The target is a 4-hydroxybenzoyl-CoA thioesterase from Gammaproteobacteria.

Target sequence: MARTDDWDIDTPFVTRFVVGEAHIDRLNHMNNAVYLSFLEKVAWQHTEALGIGWQSYVDLDAACVVHRHELDYLIPAYLGDELDVATWIEENDGRLAMWRGFQMRRVADGRTIFRARTHYVTVKLSNGRPRRMPQMFVDAYRPAVAKAQ

Starting nanobody, numbered sequentially along the chain: QVQLVESGGGLVQAGGSLRLSCAASGLTLSTATMAWFRRAPGKEREFVAAIIWDRGSTYYADSVKGRFTISRDHAKNTVSLQMNSLRPEDTAVYYCAANVSRFGFIPVSANGVDYWGQGTRVTVSA

Co-folded model of the target and the binder:
Amino acid sequence: MARTDDWDIDTPFVTRFVVGEAHIDRLNHMNNAVYLSFLEKVAWQHTEALGIGWQSYVDLDAACVVHRHELDYLIPAYLGDELDVATWIEENDGRLAMWRGFQMRRVADGRTIFRARTHYVTVKLSNGRPRRMPQMFVDAYRPAVAKAQ
Amino acid sequence: QVQLVESGGGLVQAGGSLRLSCAASGLTLSTATMAWFRRAPGKEREFVAAIIWDRGSTYYADSVKGRFTISRDHAKNTVSLQMNSLRPEDTAVYYCAANVSRFGFIPVSANGVDYWGQGTRVTVSA
């Protein structure tokens, strides 16, 4: 019986989805771009769970925008797979930038199939120029606690 | 803004049937996956069934497959759950749920739900 892989951190924010027909390419694998769509959705859901929503962005004239993605495709996903998509705040400099970590596990066998890191920069919502991170974001986007030994 | 309003809950004997309905307003259904979740006493919410509004594709939890049918009505902007061969373990508060995305995400956990209804109680007596 296969063992479930550990999460890279102790208690990530986790969402479970099913890979549907719209997610599959002509090679019968989940399309590589769809992984990013799952990350975007889960990142936003985590942000809302932390108390930051679209109205917060509007009120503060601030948003976190993607500067860089680092993606590792480990095992293909297929139609009907259930995926646990995990995210956490990996780093936050408290002033401009933060990193999210991501890990996807396939539910059927507990294997990690994908990892990612995303670098965000804080910008003014109104014009896209860099700005100092609001205190609300600093307080909410706290780095995850490393796993206990 | 977004409102999901459930109806059709009640008391029913084991082996019986109920039909739940969910009226949706304030969201663009063509970009929604609609779902039913349920919460039994002392338990967490669990996935029951989903339908991708635009395509009509359906997904079911194993525990309800063959007994429950999810369907949509474009004219009324409603989603229904027909529950047949009900069992005492189906007793729960049933929640209408929505996930909004252009990619047709199918949320099978509560964290994947963008909007919740208030719930309707279903009690199945032995």

All structures and outcomes here are computed predictions rather than measurements, and real binding may differ.

What happens when the nanobody's CDR3 loop takes the mutations F105Y/V108R?

Result: The pair is expected to hurt greatly. F105 sat against target F17, S37, F38 and K41, and V108 against target R16, F17 and V18. No reliable complex is now predicted, perhaps because a hydroxyl and a positive charge suit these partly greasy surfaces poorly.

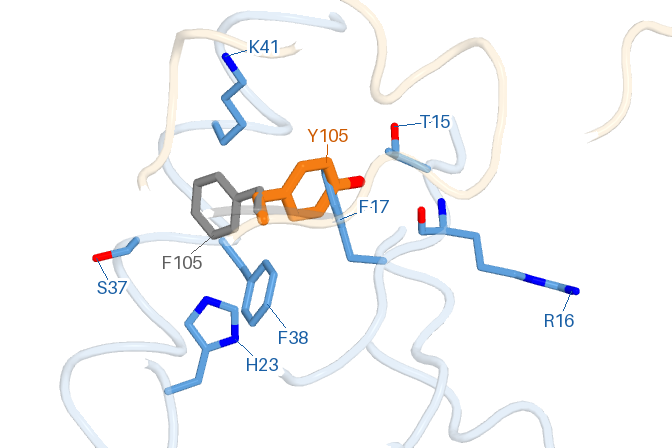
F105Y overlaid on the earlier pose near target F17, S37, F38 and K41, with the old side chain gray, the new orange and target residues blue. Only one of the repeated predictions is pictured each time, with dashes for its possible hydrogen bonds; the discussion ignores those that don't recur across predictions.

How does the starting design fare with N99W/I106E/S109Y?

Result: Expect this to hurt badly. N99 only grazed the target, but I106 and S109 hydrogen-bonded to the backbones of target V18 and R16, respectively. Added bulk or charge may disturb this pairing along the target's strand.

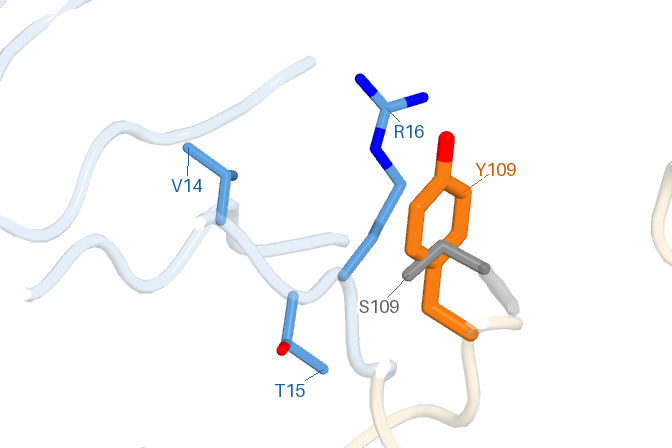
S109Y overlaid beside target V14, T15 and R16.

What about F105E/P107D/D114Y, also in CDR3?

Result: These too should hurt greatly. Acids replace F105 and the lightly touching P107 beside hydrophobic target F17, while tyrosine cannot keep D114's salt bridge to target K41. Any of these could explain why the binder's placement becomes uncertain.

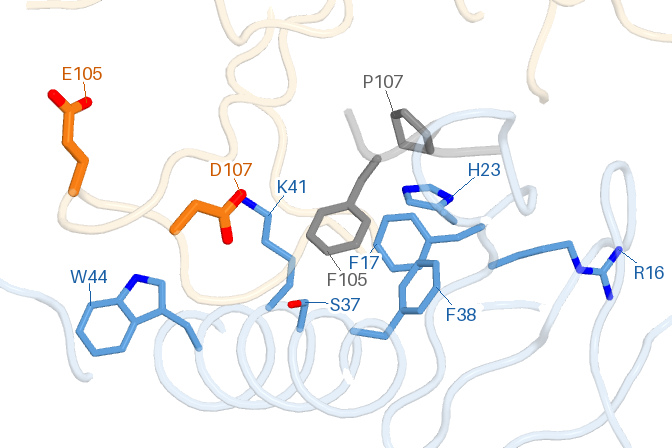
F105E/P107D overlaid near target R16, F17, F38 and K41.

Does R55L/N111S help or hurt?

Result: It is expected to hurt severely, leaving no dependable pose. R55, in CDR2, rested on target A22. N111 lay against target F13, V14 and T15 and hydrogen-bonded to the V14 backbone, which the shorter serine may not reach.

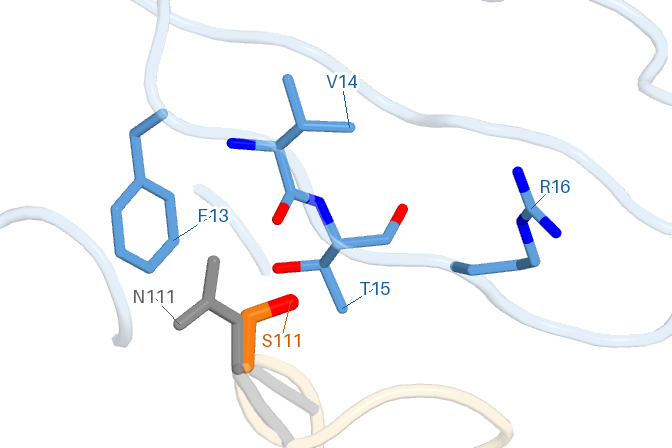
N111S overlaid beside target F13, V14 and T15.

What does exchanging two small polar residues, N99S/S109N, do?

Result: It is expected to help, and this becomes the best design so far. Where N99 only brushed target K41, S99 hydrogen-bonds to it. N109 keeps the bond to target R16's backbone and adds contact with target T15. Nearby, binder F103 gains target V34, and binder F105 trades target S37 for T15 and V42. Either mutation could be responsible.

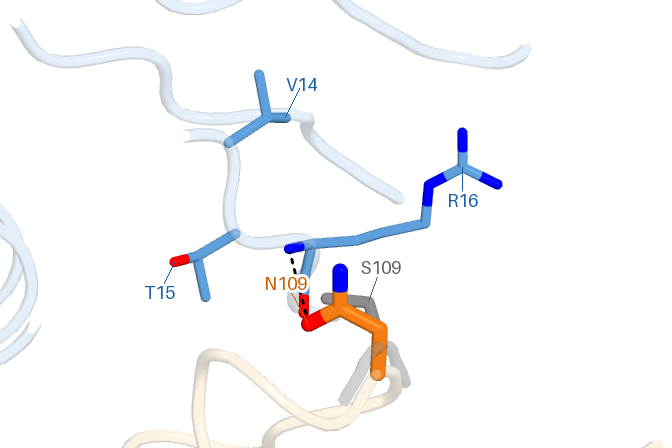
S109N beside target V14, T15 and R16.

With N99S/S109N carried forward, how does V108M/G112L fare?

Result: This round should hurt greatly. V108 and G112 hydrogen-bonded through their backbones to target R16 and Q45, respectively. Larger side chains may prevent such a close approach, though no trustworthy pose confirms it.

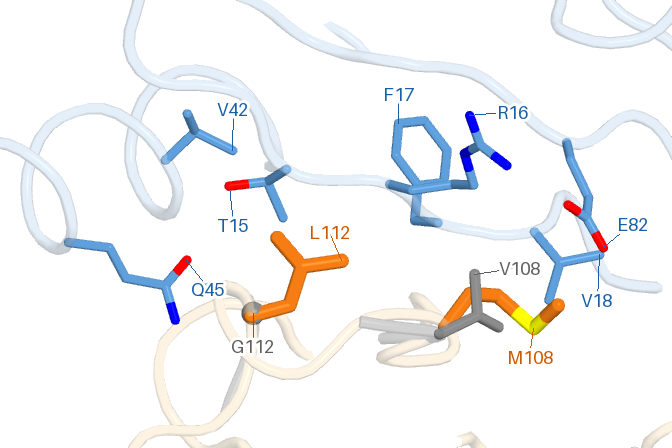
V108M/G112L overlaid near target R16, V18 and Q45.

What follows from R55V/F103W?

Result: The change is expected to hurt. V55 loses the contact with target A22. W103 gains a hydrogen bond to target S37, but binder G104 loses its bond to target H23, and binder F105 shifts from target T15 and V42 to S37. The losses apparently outweigh the gains.

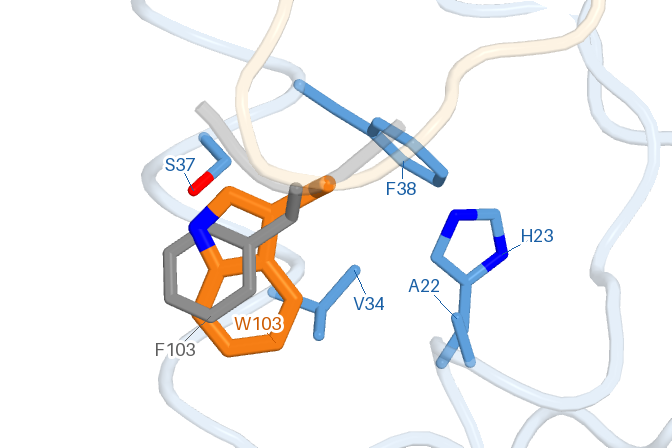
F103W among target H23, V34, S37 and F38.

How about G104A/N111T/V113N?

Result: Expect it to hurt. A104 keeps the backbone bond to target H23, and position 113 still only skims target Q45. T111 gains a hydrogen bond to target T15 but gives up packing against target F13 and T15, while binder F103 leaves target V34. Reduced packing may be the cost.

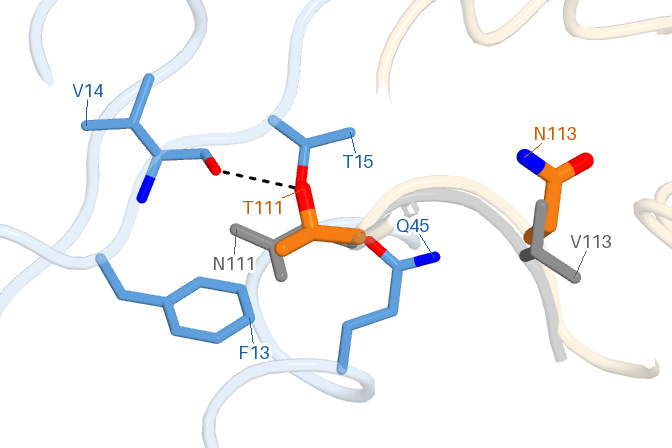
N111T/V113N near target F13, V14, T15 and Q45.

Which way does G104N/I106V move the design?

Result: It is predicted to hurt. N104 lacks glycine's backbone bond to target H23, and the shorter V106 still pairs with target V18 but no longer reaches H23. Both changes suggest that this histidine is worth holding.

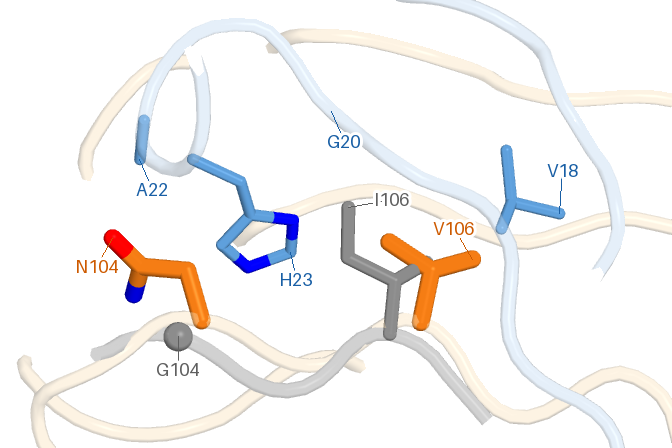
G104N/I106V near target V18, A22 and H23.

What is the effect of N109S/N111S/D114Y?

Result: The trio is expected to hurt badly, with no clear docking position. The asparagines covered target F13, T15 and R16, and D114 bonded to target K41 and Q45, so the hold on both strand and helix may suffer.

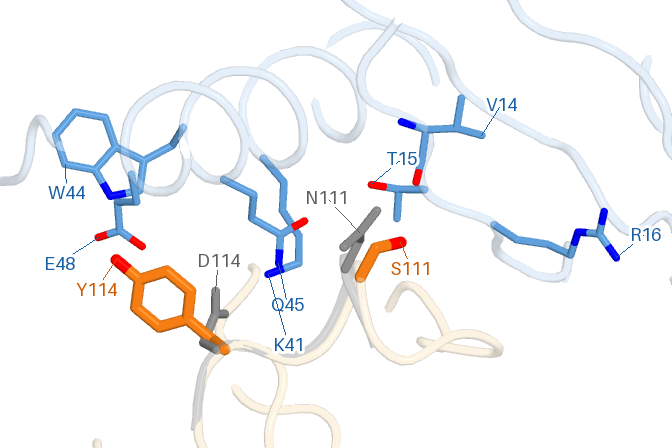
N111S/D114Y overlaid near target V14, T15, K41 and Q45.

What if two positions become glutamine, as in F105Q/D114Q?

Result: This should hurt greatly. Glutamine offers neither the hydrophobic ring that lay among target F17, F38 and V42 nor the charge that paired with target K41. Either loss might account for the unsettled pose.

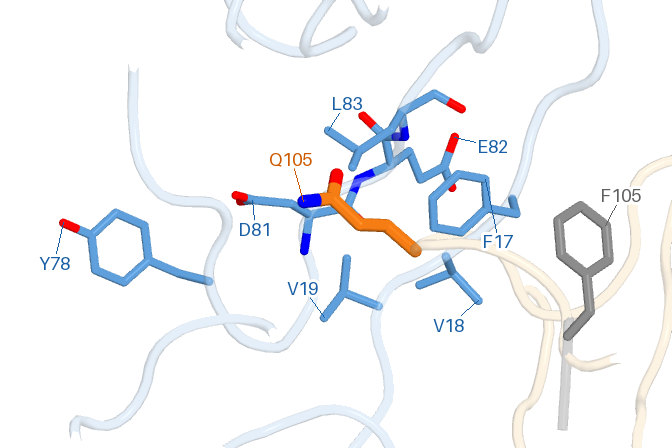
F105Q overlaid on the earlier pose, with target F17, V18, Y78 and E82.

How does Y59P/N111I/V113I compare?

Result: It is expected to hurt severely, and the new contacts are uncertain. Y59, in CDR2, touched target G20 and hydrogen-bonded to the backbone of target E21. Proline removes that side chain and may distort the binder, while I111 cannot reproduce asparagine's bond to target V14. V113 had little contact to lose.

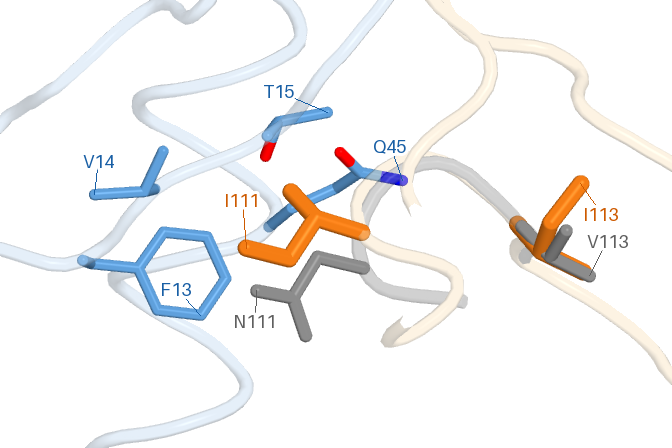
N111I/V113I overlaid near target F13, V14, T15 and Q45.

What comes of replacing two glycines, G104L/G112D?

Result: Expect it to hurt greatly. Their backbones bonded to target H23 and Q45, respectively. The variant finds no convincing placement, possibly because the loop needs glycine's compactness or flexibility.

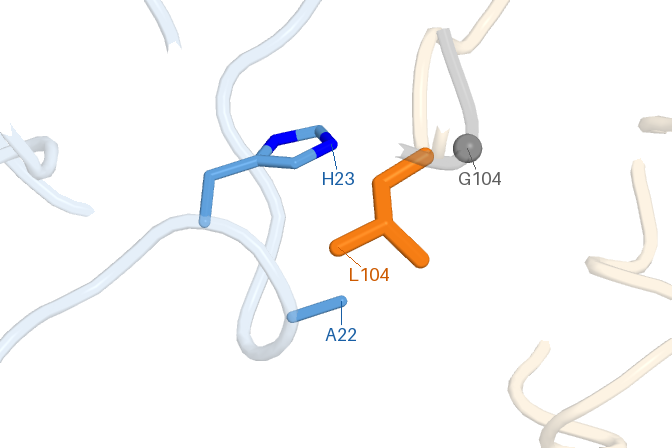
G104L overlaid beside target A22 and H23.

Where does I52Y/R55I/D114W leave the design?

Result: The combination should hurt badly. In CDR2, I52 grazed target A22 and R55 leaned on it. Losing D114's salt bridge to target K41 is a plausible cause, but with three mutations and no reliable structure, that remains an inference.

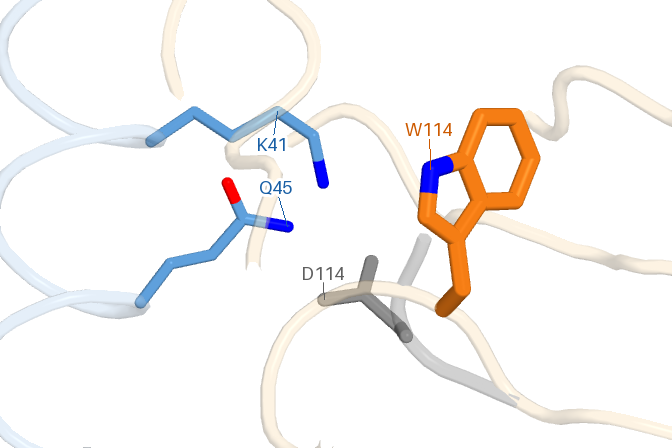
D114W overlaid beside target K41 and Q45.

What do two aromatic residues, S99Y/I106W, bring?

Result: They are expected to hurt greatly. S99 hydrogen-bonded to target K41, and I106 fitted against target V18 and H23. The rings may be too large for these spaces.

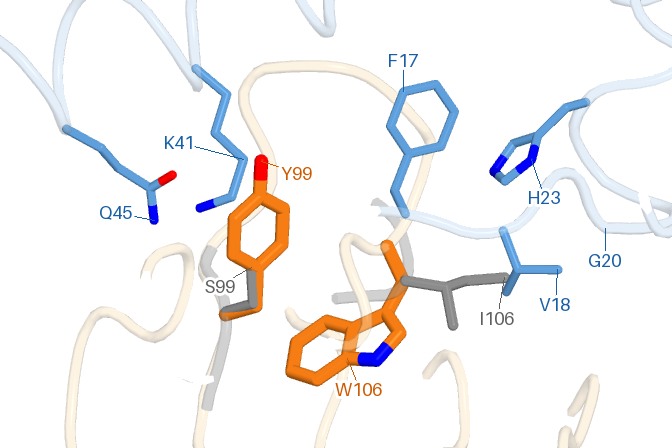
S99Y/I106W overlaid near target V18, H23 and K41.

How does I52T/F105L turn out?

Result: The pair is expected to help and joins the best design so far. L105 stays against target F17, F38 and K41, exchanging target T15 and V42 for H23 and S37, so a nonaromatic hydrophobe seems sufficient. Binder P107 settles onto target F17, although D114 loses its bond to target Q45. T52 makes no lasting contact, but an indirect contribution cannot be excluded.

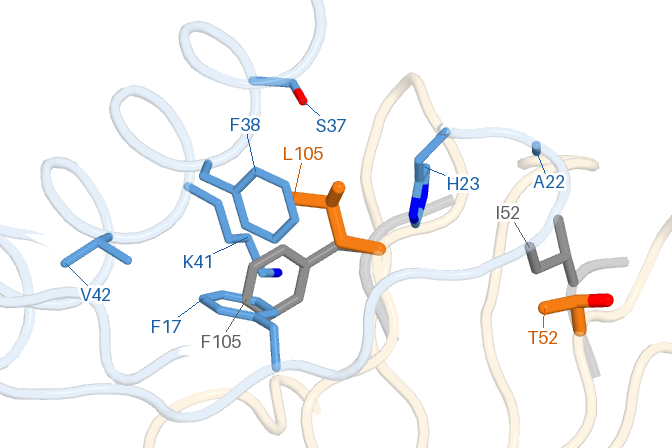
I52T/F105L near target F17, A22, H23, F38 and K41.

Building on that design, what does I106L/D114N do?

Result: It is predicted to hurt greatly, despite the similar side chains. Leucine branches differently from the isoleucine that met target V18 and H23, and asparagine removes the charge facing target K41. Shape, charge or both may explain the uncertain pose.

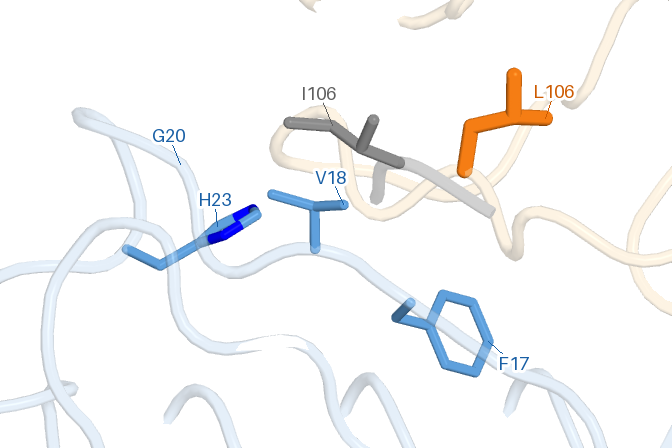
I106L overlaid near target F17, V18 and H23.

What happens with R55L/V108T/N109S?

Result: This round is expected to help, and its mutations are kept. L55 preserves contact with target A22. T108 retains backbone pairing with target R16 but loses packing against target R16 and V18, while S109 holds that same arginine and lets go of target T15. These contacts do not explain the gain. R55L's presence here hints that N111S was the problem in their earlier pairing, though the background differs.

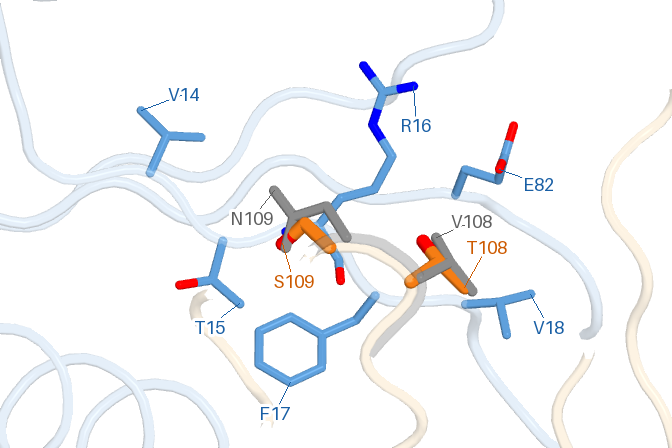
V108T/N109S near target T15, R16 and V18.

This is the best design overall. It carries I52T/R55L/N99S/F105L/V108T, with position 109 back at serine, and together these mutations are expected to help greatly relative to the start.

Final sequence: QVQLVESGGGLVQAGGSLRLSCAASGLTLSTATMAWFRRAPGKEREFVAAITWDLGSTYYADSVKGRFTISRDHAKNTVSLQMNSLRPEDTAVYYCAASVSRFGLIPTSANGVDYWGQGTRVTVSA

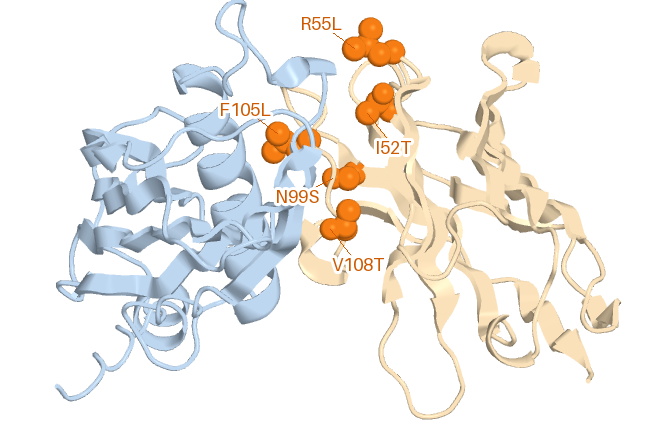
The final complex, with the target pale blue, the binder pale orange and side chains that differ from the start as orange spheres.

The predictions favor a CDR3 that pairs with the target's strand while covering the neighboring helices. Along the strand, binder I106 and T108 make backbone bonds to target V18 and R16, supported by a small polar residue at 109 and asparagine at 111. Against the helices, they favor F103 on target V34 and S37, and a hydrophobic residue such as leucine at 105 beside target F17 and F38. Target K41 is best met by a small hydrogen-bonding serine at 99 and a negatively charged aspartate at 114. In CDR2, L55, S57 and Y59 meet target A22, E21 and V18, respectively.

Because every round combined mutations, advice on single positions is tentative. The predictions favor avoiding polar or charged side chains at binder position 105, bulky rings at 99, 103 and 109, long side chains at 108, and replacements for G104, I106, N111, G112 or D114.